The target is C-type lectin domain family 4 member E-like from Salmoninae.

Target sequence, possibly a single domain: RDQLQTRYNTLTKERDQLQKETERLKQSLVEKVCPQGWKKLGNSCYYVSTESKSWEESRQDCRNRGADLVVINSQEQQTLVNWLCGVKKYVWIGLTDSVSEGTWKWVDDTPLTTQYWNSGQPNGEGAENCVYFYSRSSDTGAWWDYDCYYEYRWICEK

Starting minibinder sequence: MTEEELKKKFYKAYFKAKKEHGEDPEAPSEKEKEEARKLAEKLLEILEKGKISDEELEAIMEREIERLVKEL

Predicted complex (target, then binder):
């Protein structure tokens, strides 16, 4: 009887700890709710601008919103971004070689691995240091390099 | 004026001019992108030589942008 009471007390403490952890995880999931005007896709929130700005101004707008320009490192993300843009739309994405010429890097410092360049791109060696996405209905879109000062709409991800 | 400031002013003015002429400024052809880049580079060369004032350079920029947008 005393051993059963001790075991019961231990189980009660374990249950309470698991309940706290469950509630903490639920709160973490609720904290992933996207702000108004953002789209939740997977575990990320996306904002598609209605304005057009230079790449740096676009990045700063994302940073002011607690995000950064979108990073694409899978076919799933490429497809999602293509769908988010709409049809035949241009957006800045978070890829640049401005820091080290010829070395494309995402804004989150991951290296470029999976690539979705349009045929013949990138083609602006030295002069075109930022990347825009062009959405298409026939496939999942593609990437071009262009001058970072040109103005496009953009996509933030957080 | 710095090179960075010139490029920022150039592309902002170029975008505005395309919009005012009823074009979709977000959808430039490859030819349009190349011609704009070439003009921006020529303006940067003029800036680097330092022979004219910023105001004169901005006036040249506006005229050349207008011609480019009308031609394309």
């Amino acid at each position: 009887r005393d051993q059963l009471q001790t075991r019961y007390n231990t189980l009660t403490k374990e249950r309470d700890q698991l309940q706290k952890e469950t509630e903490r995880l639920k709160q973490s999931l609720v904290e992933k709710v996207c702000p108004q005007g953002w789209k939740k896709l997977g575990n990320s929130c996306y904002y598609v601008s209605t304005e057009s700005k230079s790449w740096e101004e676009s990045r700063q707008d994302c940073r002011n919103r607690g995000a950064d320009l979108v990073v694409i490192n899978s076919q799933e993300q490429q497809t999602l971004v293509n769908w988010l843009c709409g049809v035949k739309k241009y957006v800045w994405i978070g890829l640049t070689d401005s820091v080290s010429e010829g070395t494309w890097k995402w804004v989150d410092d991951t290296p470029l691995t999976t690539q979705y360049w349009n045929s013949g791109q990138p083609n602006g060696e030295g002069a075109e240091n930022c990347v825009y996405f062009y959405s298409r209905s026939s496939d999942t879109g593609a990437w071009w390099d262009y001058d970072c000062y040109y103005e496009y709409r953009w996509i933030c991800e957080k | 004026m710095t090179e960075e400031e010139l490029k920022k002013k150039f592309y902002k003015a170029y975008f505005k001019a395309k919009k005012e002429h009823g074009e979709d400024p977000e959808a430039p052809s490859e030819k349009e992108k190349e011609e704009a880049r070439k003009l921006a580079e020529k303006l940067l060369e003029i800036l680097e030589k330092g022979k004219i004032s910023d105001e004169e350079l901005e006036a040249i920029m506006e005229r050349e942008i207008e011609r480019l947008v009308k031609e394309l």

All structures and binding effects here are computed, not measured, and could be mistaken.

The first trial is p.Glu4Tyr + p.Lys18Val, in the binder's first helix, where Glu4 rests against target Tyr149 and Lys18 grazes target Tyr150. How would you describe the impact on binding? Negative, the prediction says. The variant has no reliable placement on the target, so contacts cannot show which substitution is responsible. The starting design remains the reference, the best design so far and the basis for the next trial.

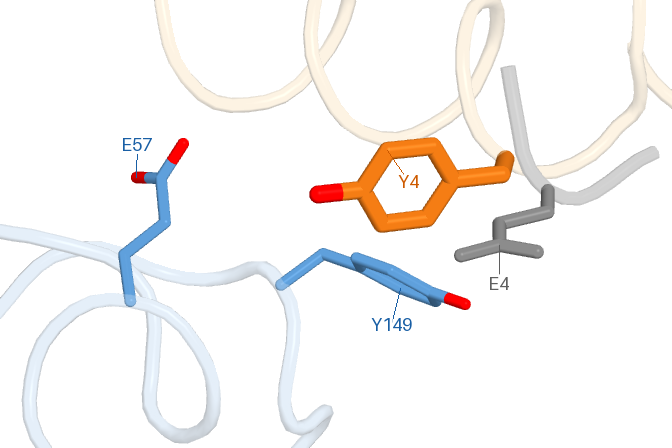
Binder p.Glu4Tyr near target Glu57 and Tyr149, with the old side chain gray, the new one orange and target residues blue. The close-ups each come from a single predicted structure, whose polar contacts are dashed; the text follows the consensus of the predictions, so the two can differ.

Binder Tyr11 lies against target Asp147, Tyr149 and Tyr150, while Lys33, in the binder's second helix, hydrogen-bonds to target Tyr132 and meets target Tyr146 through packing and a backbone hydrogen bond. Does p.Tyr11Ala + p.Lys33Leu make a weaker binder? Yes, it is predicted to be far weaker, with no dependable bound structure. Alanine lacks the broad ring and leucine the hydrogen-bonding amine, and either loss could matter.

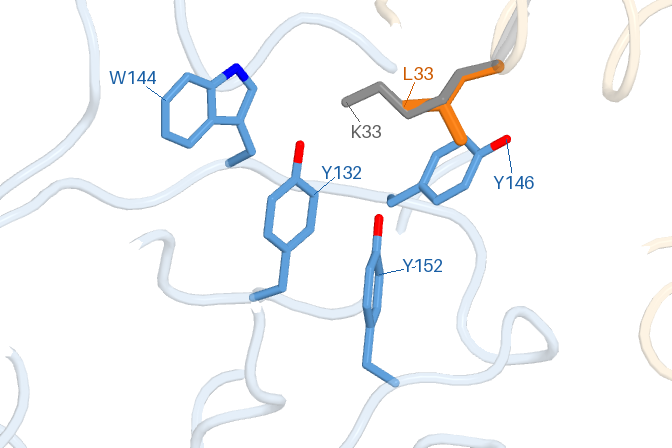
Binder p.Lys33Leu, overlaid on the reference pose, with target Tyr132, Trp144, Tyr146 and Tyr152.

Next, p.Lys18Glu + p.Lys33Phe replaces the binder lysines that brush target Tyr150 and bond to target Tyr132, respectively. Tighter, looser or the same? Looser, as modelled, and no convincing complex emerges. Phenylalanine cannot supply lysine's side-chain hydrogen bond, though the charge reversal at binder position 18 may also contribute.

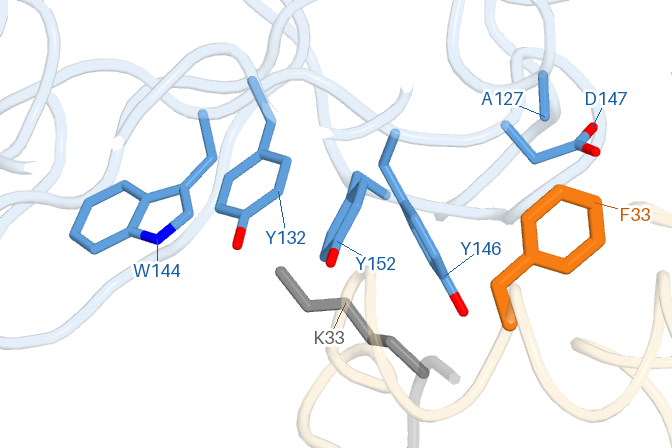
Binder p.Lys33Phe, overlaid on the reference pose, among target residues including Tyr132, Trp144 and Tyr146.

What impact would you expect from p.Glu4Arg, which reverses the charge of the binder residue lying against target Tyr149? Positive, by prediction, and this becomes the reference. Arg4 still rests on that tyrosine. Elsewhere, binder Phe15 gains contact with target Tyr150, binder Glu26 meets target Tyr90, and binder Glu30 moves its hydrogen bond from target Trp144 to Asn123. A positive charge plausibly suits a target surface carrying Glu57 and Asp147, although Arg4 forms no salt bridge itself.

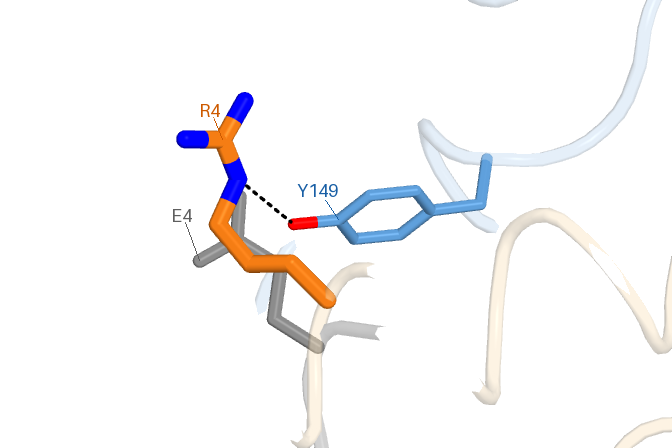
Binder p.Glu4Arg beside target Tyr149.

Glu23, in the loop between the binder's first two helices, has no lasting contact with the target. Might p.Glu23Leu weaken binding? Predicted binding is not weaker, just about equivalent, so the reference stands. Leucine finds no steady partner either, which probably explains the indifference.

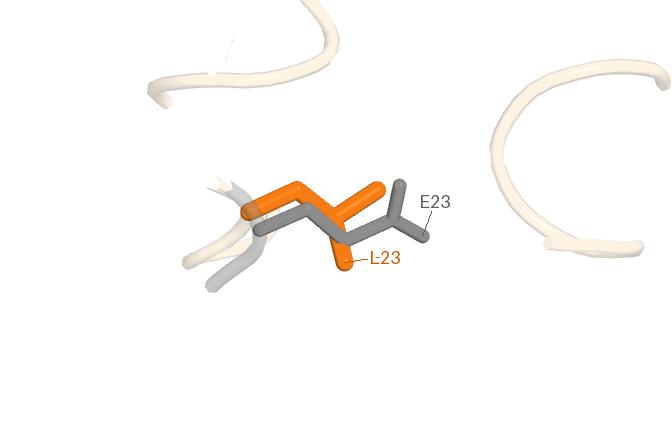
Binder p.Glu23Leu, with no target residue near enough to draw.

Tyr14 and Phe15, in the binder's first helix, both lean on target Tyr150. What is your verdict on p.Tyr14Gln + p.Phe15Arg? Looser, according to the computation. Binder Arg15 lies against target Tyr150 and Glu151 and bonds to the latter's backbone, but Gln14 hardly reaches Tyr150. Binder Lys33 loses its backbone hydrogen bond to target Tyr146, and binder Arg37 loses its bonds to target Asn129 and the Glu125 backbone. These losses may outweigh the gain, though neither substitution can be singled out.

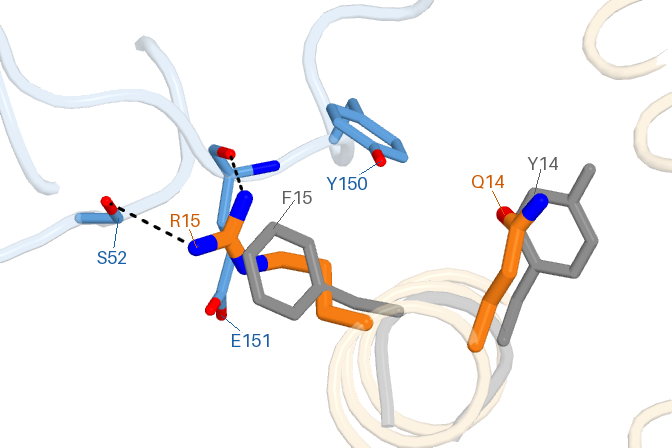
Binder p.Tyr14Gln + p.Phe15Arg with target Ser52, Tyr150 and Glu151.

How would you judge p.Tyr11His, at the binder ring that spans target Asp147, Tyr149 and Tyr150? The predicted effect is strongly negative, leaving no trustworthy bound arrangement. Histidine is aromatic too, but smaller and more polar, and probably cannot cover the same patch.

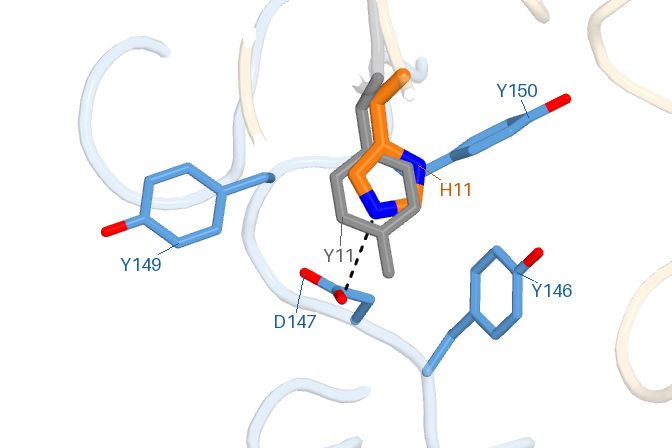
Binder p.Tyr11His with target Tyr146, Asp147, Tyr149 and Tyr150.

Binder Lys18 only skims target Tyr150. Could you say whether p.Lys18Met makes a weaker binder? It does in the prediction, by a wide margin, and the variant cannot be placed reliably. Methionine keeps a long side chain and removes the charge, but so faint a contact does not explain so large an effect.

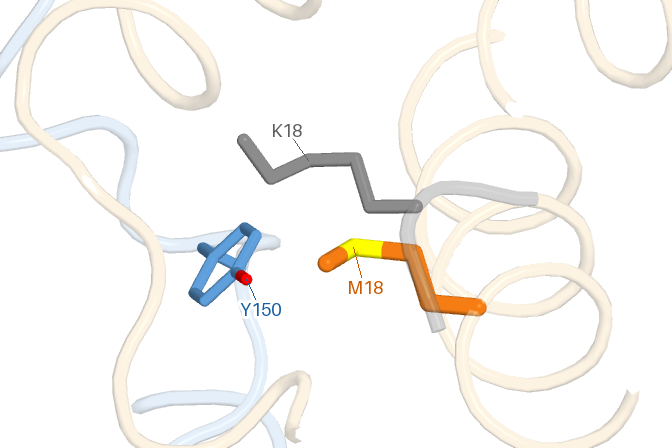
Binder p.Lys18Met beside target Tyr150.

With p.Lys33Tyr, a hydroxyl-bearing ring replaces the binder lysine that engages target Tyr132 and Tyr146. Tighter, looser or unchanged? Much looser, as computed, with no settled position on the target. Tyrosine can hydrogen-bond, so the site seems to need something more, perhaps lysine's charge or its slim, flexible shape.

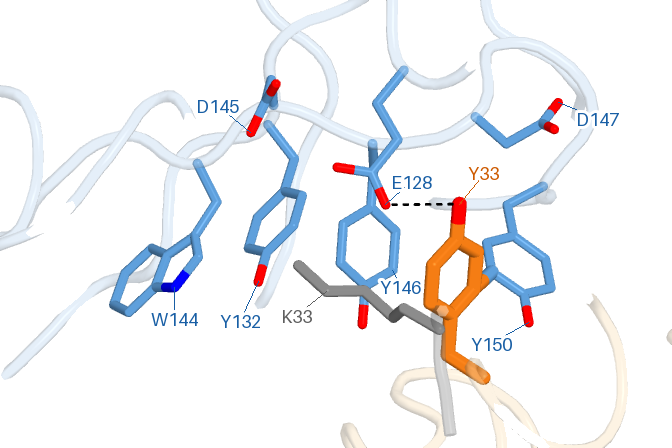
Binder p.Lys33Tyr among target residues including Tyr132, Trp144, Asp145 and Tyr146.

In the reference, binder loop residue Glu26 sits against target Tyr90 and Tyr152, and binder Lys33 still holds target Tyr132 and Tyr146. What is the impact of p.Glu26Lys + p.Lys33Leu? Sharply negative, the prediction suggests, and it yields no credible complex. Losing Lys33 may be enough, so this trial says little about position 26.

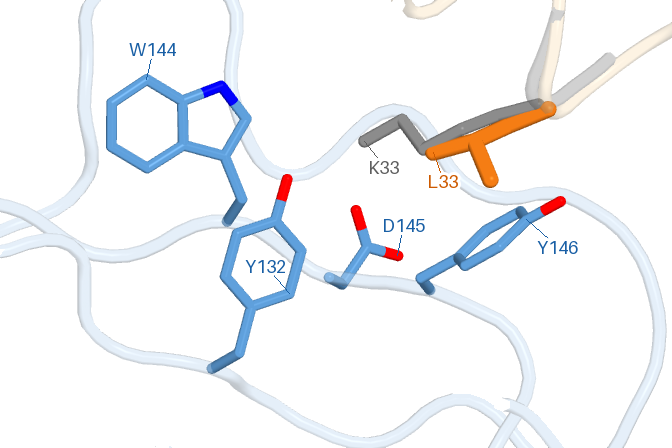
Binder p.Lys33Leu, overlaid on the reference pose, with target Tyr132, Trp144, Asp145 and Tyr146.

Binder Phe15 presses on target Tyr150, which binder Lys18 just brushes. Does p.Phe15Arg + p.Lys18Met weaken binding? It is in fact predicted to strengthen it, and both substitutions join the reference. Arg15 lies along target Tyr150 and Glu151, forming a salt bridge with Glu151 and a hydrogen bond to its backbone, while Met18 remains a glancing neighbor of Tyr150. Since Met18 alone fares badly on the same reference, Arg15 makes the difference here, possibly through the salt bridge, which is absent in its earlier pairing with Gln14.

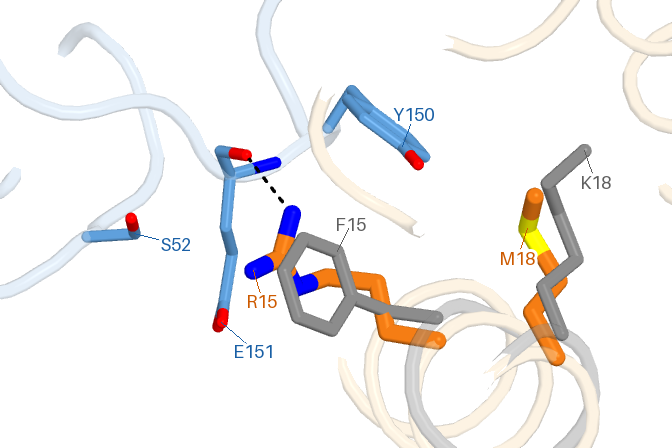
Binder p.Phe15Arg + p.Lys18Met with target Ser52, Tyr150 and Glu151.

Arg37, in the binder's second helix, rests against target Asp147 in a salt bridge and hydrogen-bonds to target Asn129 and the Glu125 backbone. Is p.Arg37Gln tighter, looser or the same? Looser, by prediction. Gln37 makes only faint contact with target Ala127, Asn129, Tyr146 and Asp147. Shorter and neutral, it presumably lacks both the reach and the charge this site favors.

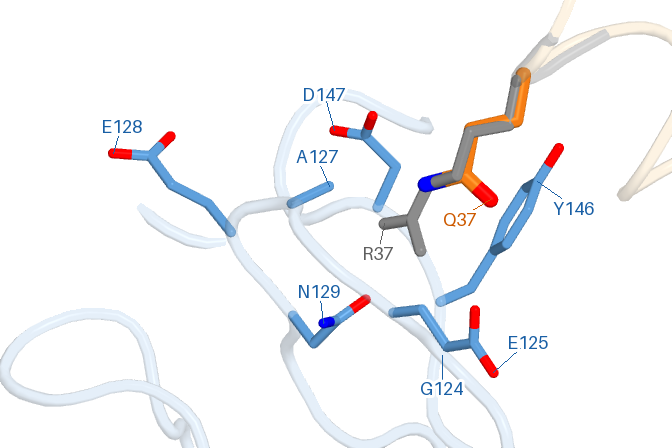
Binder p.Arg37Gln among target residues including Glu125, Ala127, Asn129 and Asp147.

Binder Tyr14 rests on target Tyr150, whereas Glu34, in the binder's second helix, has no steady target partner. How would you describe the effect of p.Tyr14Gln + p.Glu34Lys? Positive, as modelled, and the pair is carried forward. Gln14 only grazes target Tyr146 and Tyr150, and Lys34 makes no lasting contact. Binder Lys12 gains packing against target Glu151, while binder Arg37 loses its bond to the target Glu125 backbone. These contacts do not readily explain the gain. Added positive charge may suit the acidic target surface, but neither substitution is tested alone.

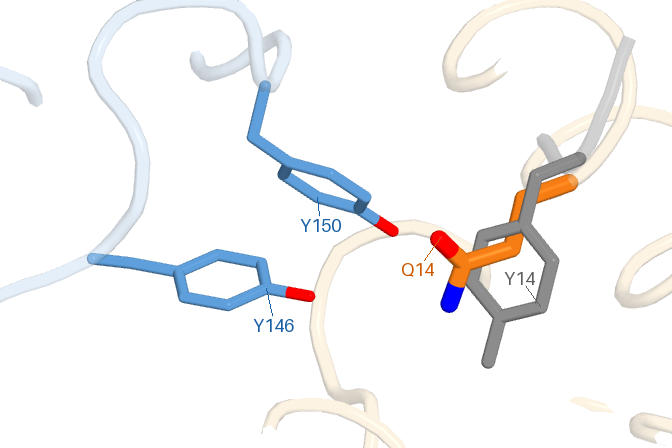
Binder p.Tyr14Gln with target Tyr146 and Tyr150.

In the binder's first helix, Lys8 forms a salt bridge with target Glu57 and touches target Tyr149. Binder Tyr11 now covers target Tyr146, Asp147, Tyr149 and Tyr150, hydrogen-bonding to Asp147. Would p.Lys8Glu + p.Tyr11Met give a weaker binder? Yes, weaker binding is expected. Glu8 still touches Tyr149 but brings a like charge near Glu57, and Met11 keeps much of the packing but loses Tyr146 and the hydrogen bond. Elsewhere, binder Gln14 and Arg37 gain hydrogen bonds while binder Glu26 and Lys33 lose them. Repulsion and the missing ring may both contribute.

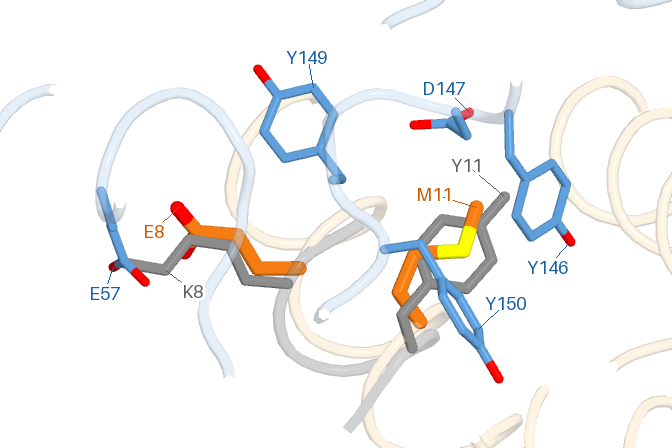
Binder p.Lys8Glu + p.Tyr11Met with target Glu57, Tyr146, Asp147, Tyr149 and Tyr150.

Ala36, in the binder's second helix, lightly touches target Tyr146. What is your verdict on p.Ala36Lys? Far looser, the computation says, with no reliable bound structure. A light contact need not mean spare room, and a long, charged side chain may crowd the tyrosine.

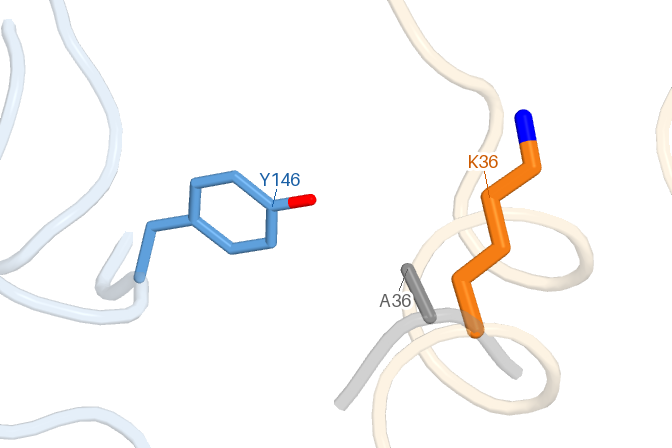
Binder p.Ala36Lys beside target Tyr146.

Binder Arg4 lies on target Tyr149, and binder Lys33 now bonds to the target Asp145 backbone as well as to Tyr132 and Tyr146. What impact does p.Arg4Phe + p.Lys33Trp have? A heavily negative one is predicted, without a convincing placement, so the reference stays. Bulky tryptophan probably fits the lysine's site poorly, although the lost charge at position 4 could add to the effect.

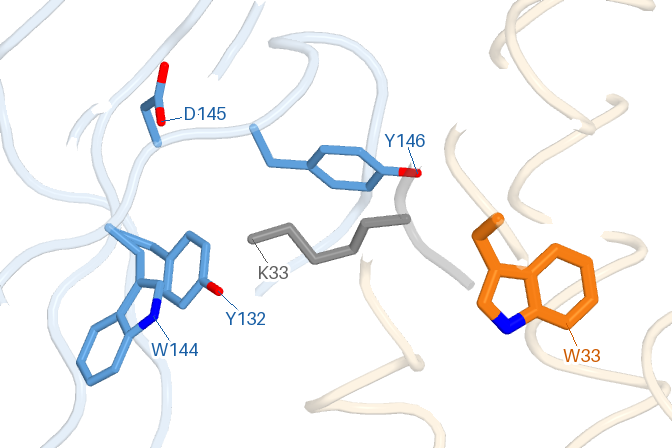
Binder p.Lys33Trp, overlaid on the reference pose, with target Tyr132, Trp144, Asp145 and Tyr146.

The best design overall carries p.Glu4Arg + p.Tyr14Gln + p.Phe15Arg + p.Lys18Met + p.Glu34Lys. It is predicted to bind far better than the start, with a confidently modelled interface.

Final sequence: MTERELKKKFYKAQRKAMKEHGEDPEAPSEKEKKEARKLAEKLLEILEKGKISDEELEAIMEREIERLVKEL

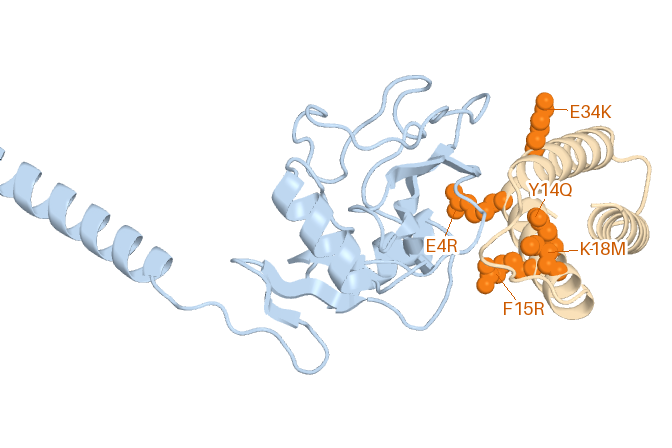
The whole final complex, with the target pale blue, the binder pale orange and side chains that differ from the start as orange spheres.

The predictions favor a binder that covers the target's Tyr146, Tyr149 and Tyr150 and offers positive charges to the surrounding acidic residues. On the first helix, that means tyrosine at 11, arginine at 4, Lys7 for target Glu128 and Asp147, Lys8 for target Glu57, and Lys12 and Arg15 for target Glu151. The binder loop from Pro25 to Pro28 meets target Ser52, Tyr90 and Tyr150. On the second helix, Glu30 bonds to target Asn123, and the predictions favor slender lysine at 33, small alanine at 36 and long, charged arginine at 37.

They disfavor histidine at binder position 11, lysine at 36 and glutamine at 37, along with every variant carrying leucine or an aromatic residue at 33. An acidic residue facing target Glu57 is probably best avoided too. Binder positions 14, 15 and 18 are best judged in combination, since the same substitutions appear in both improved and worsened predictions.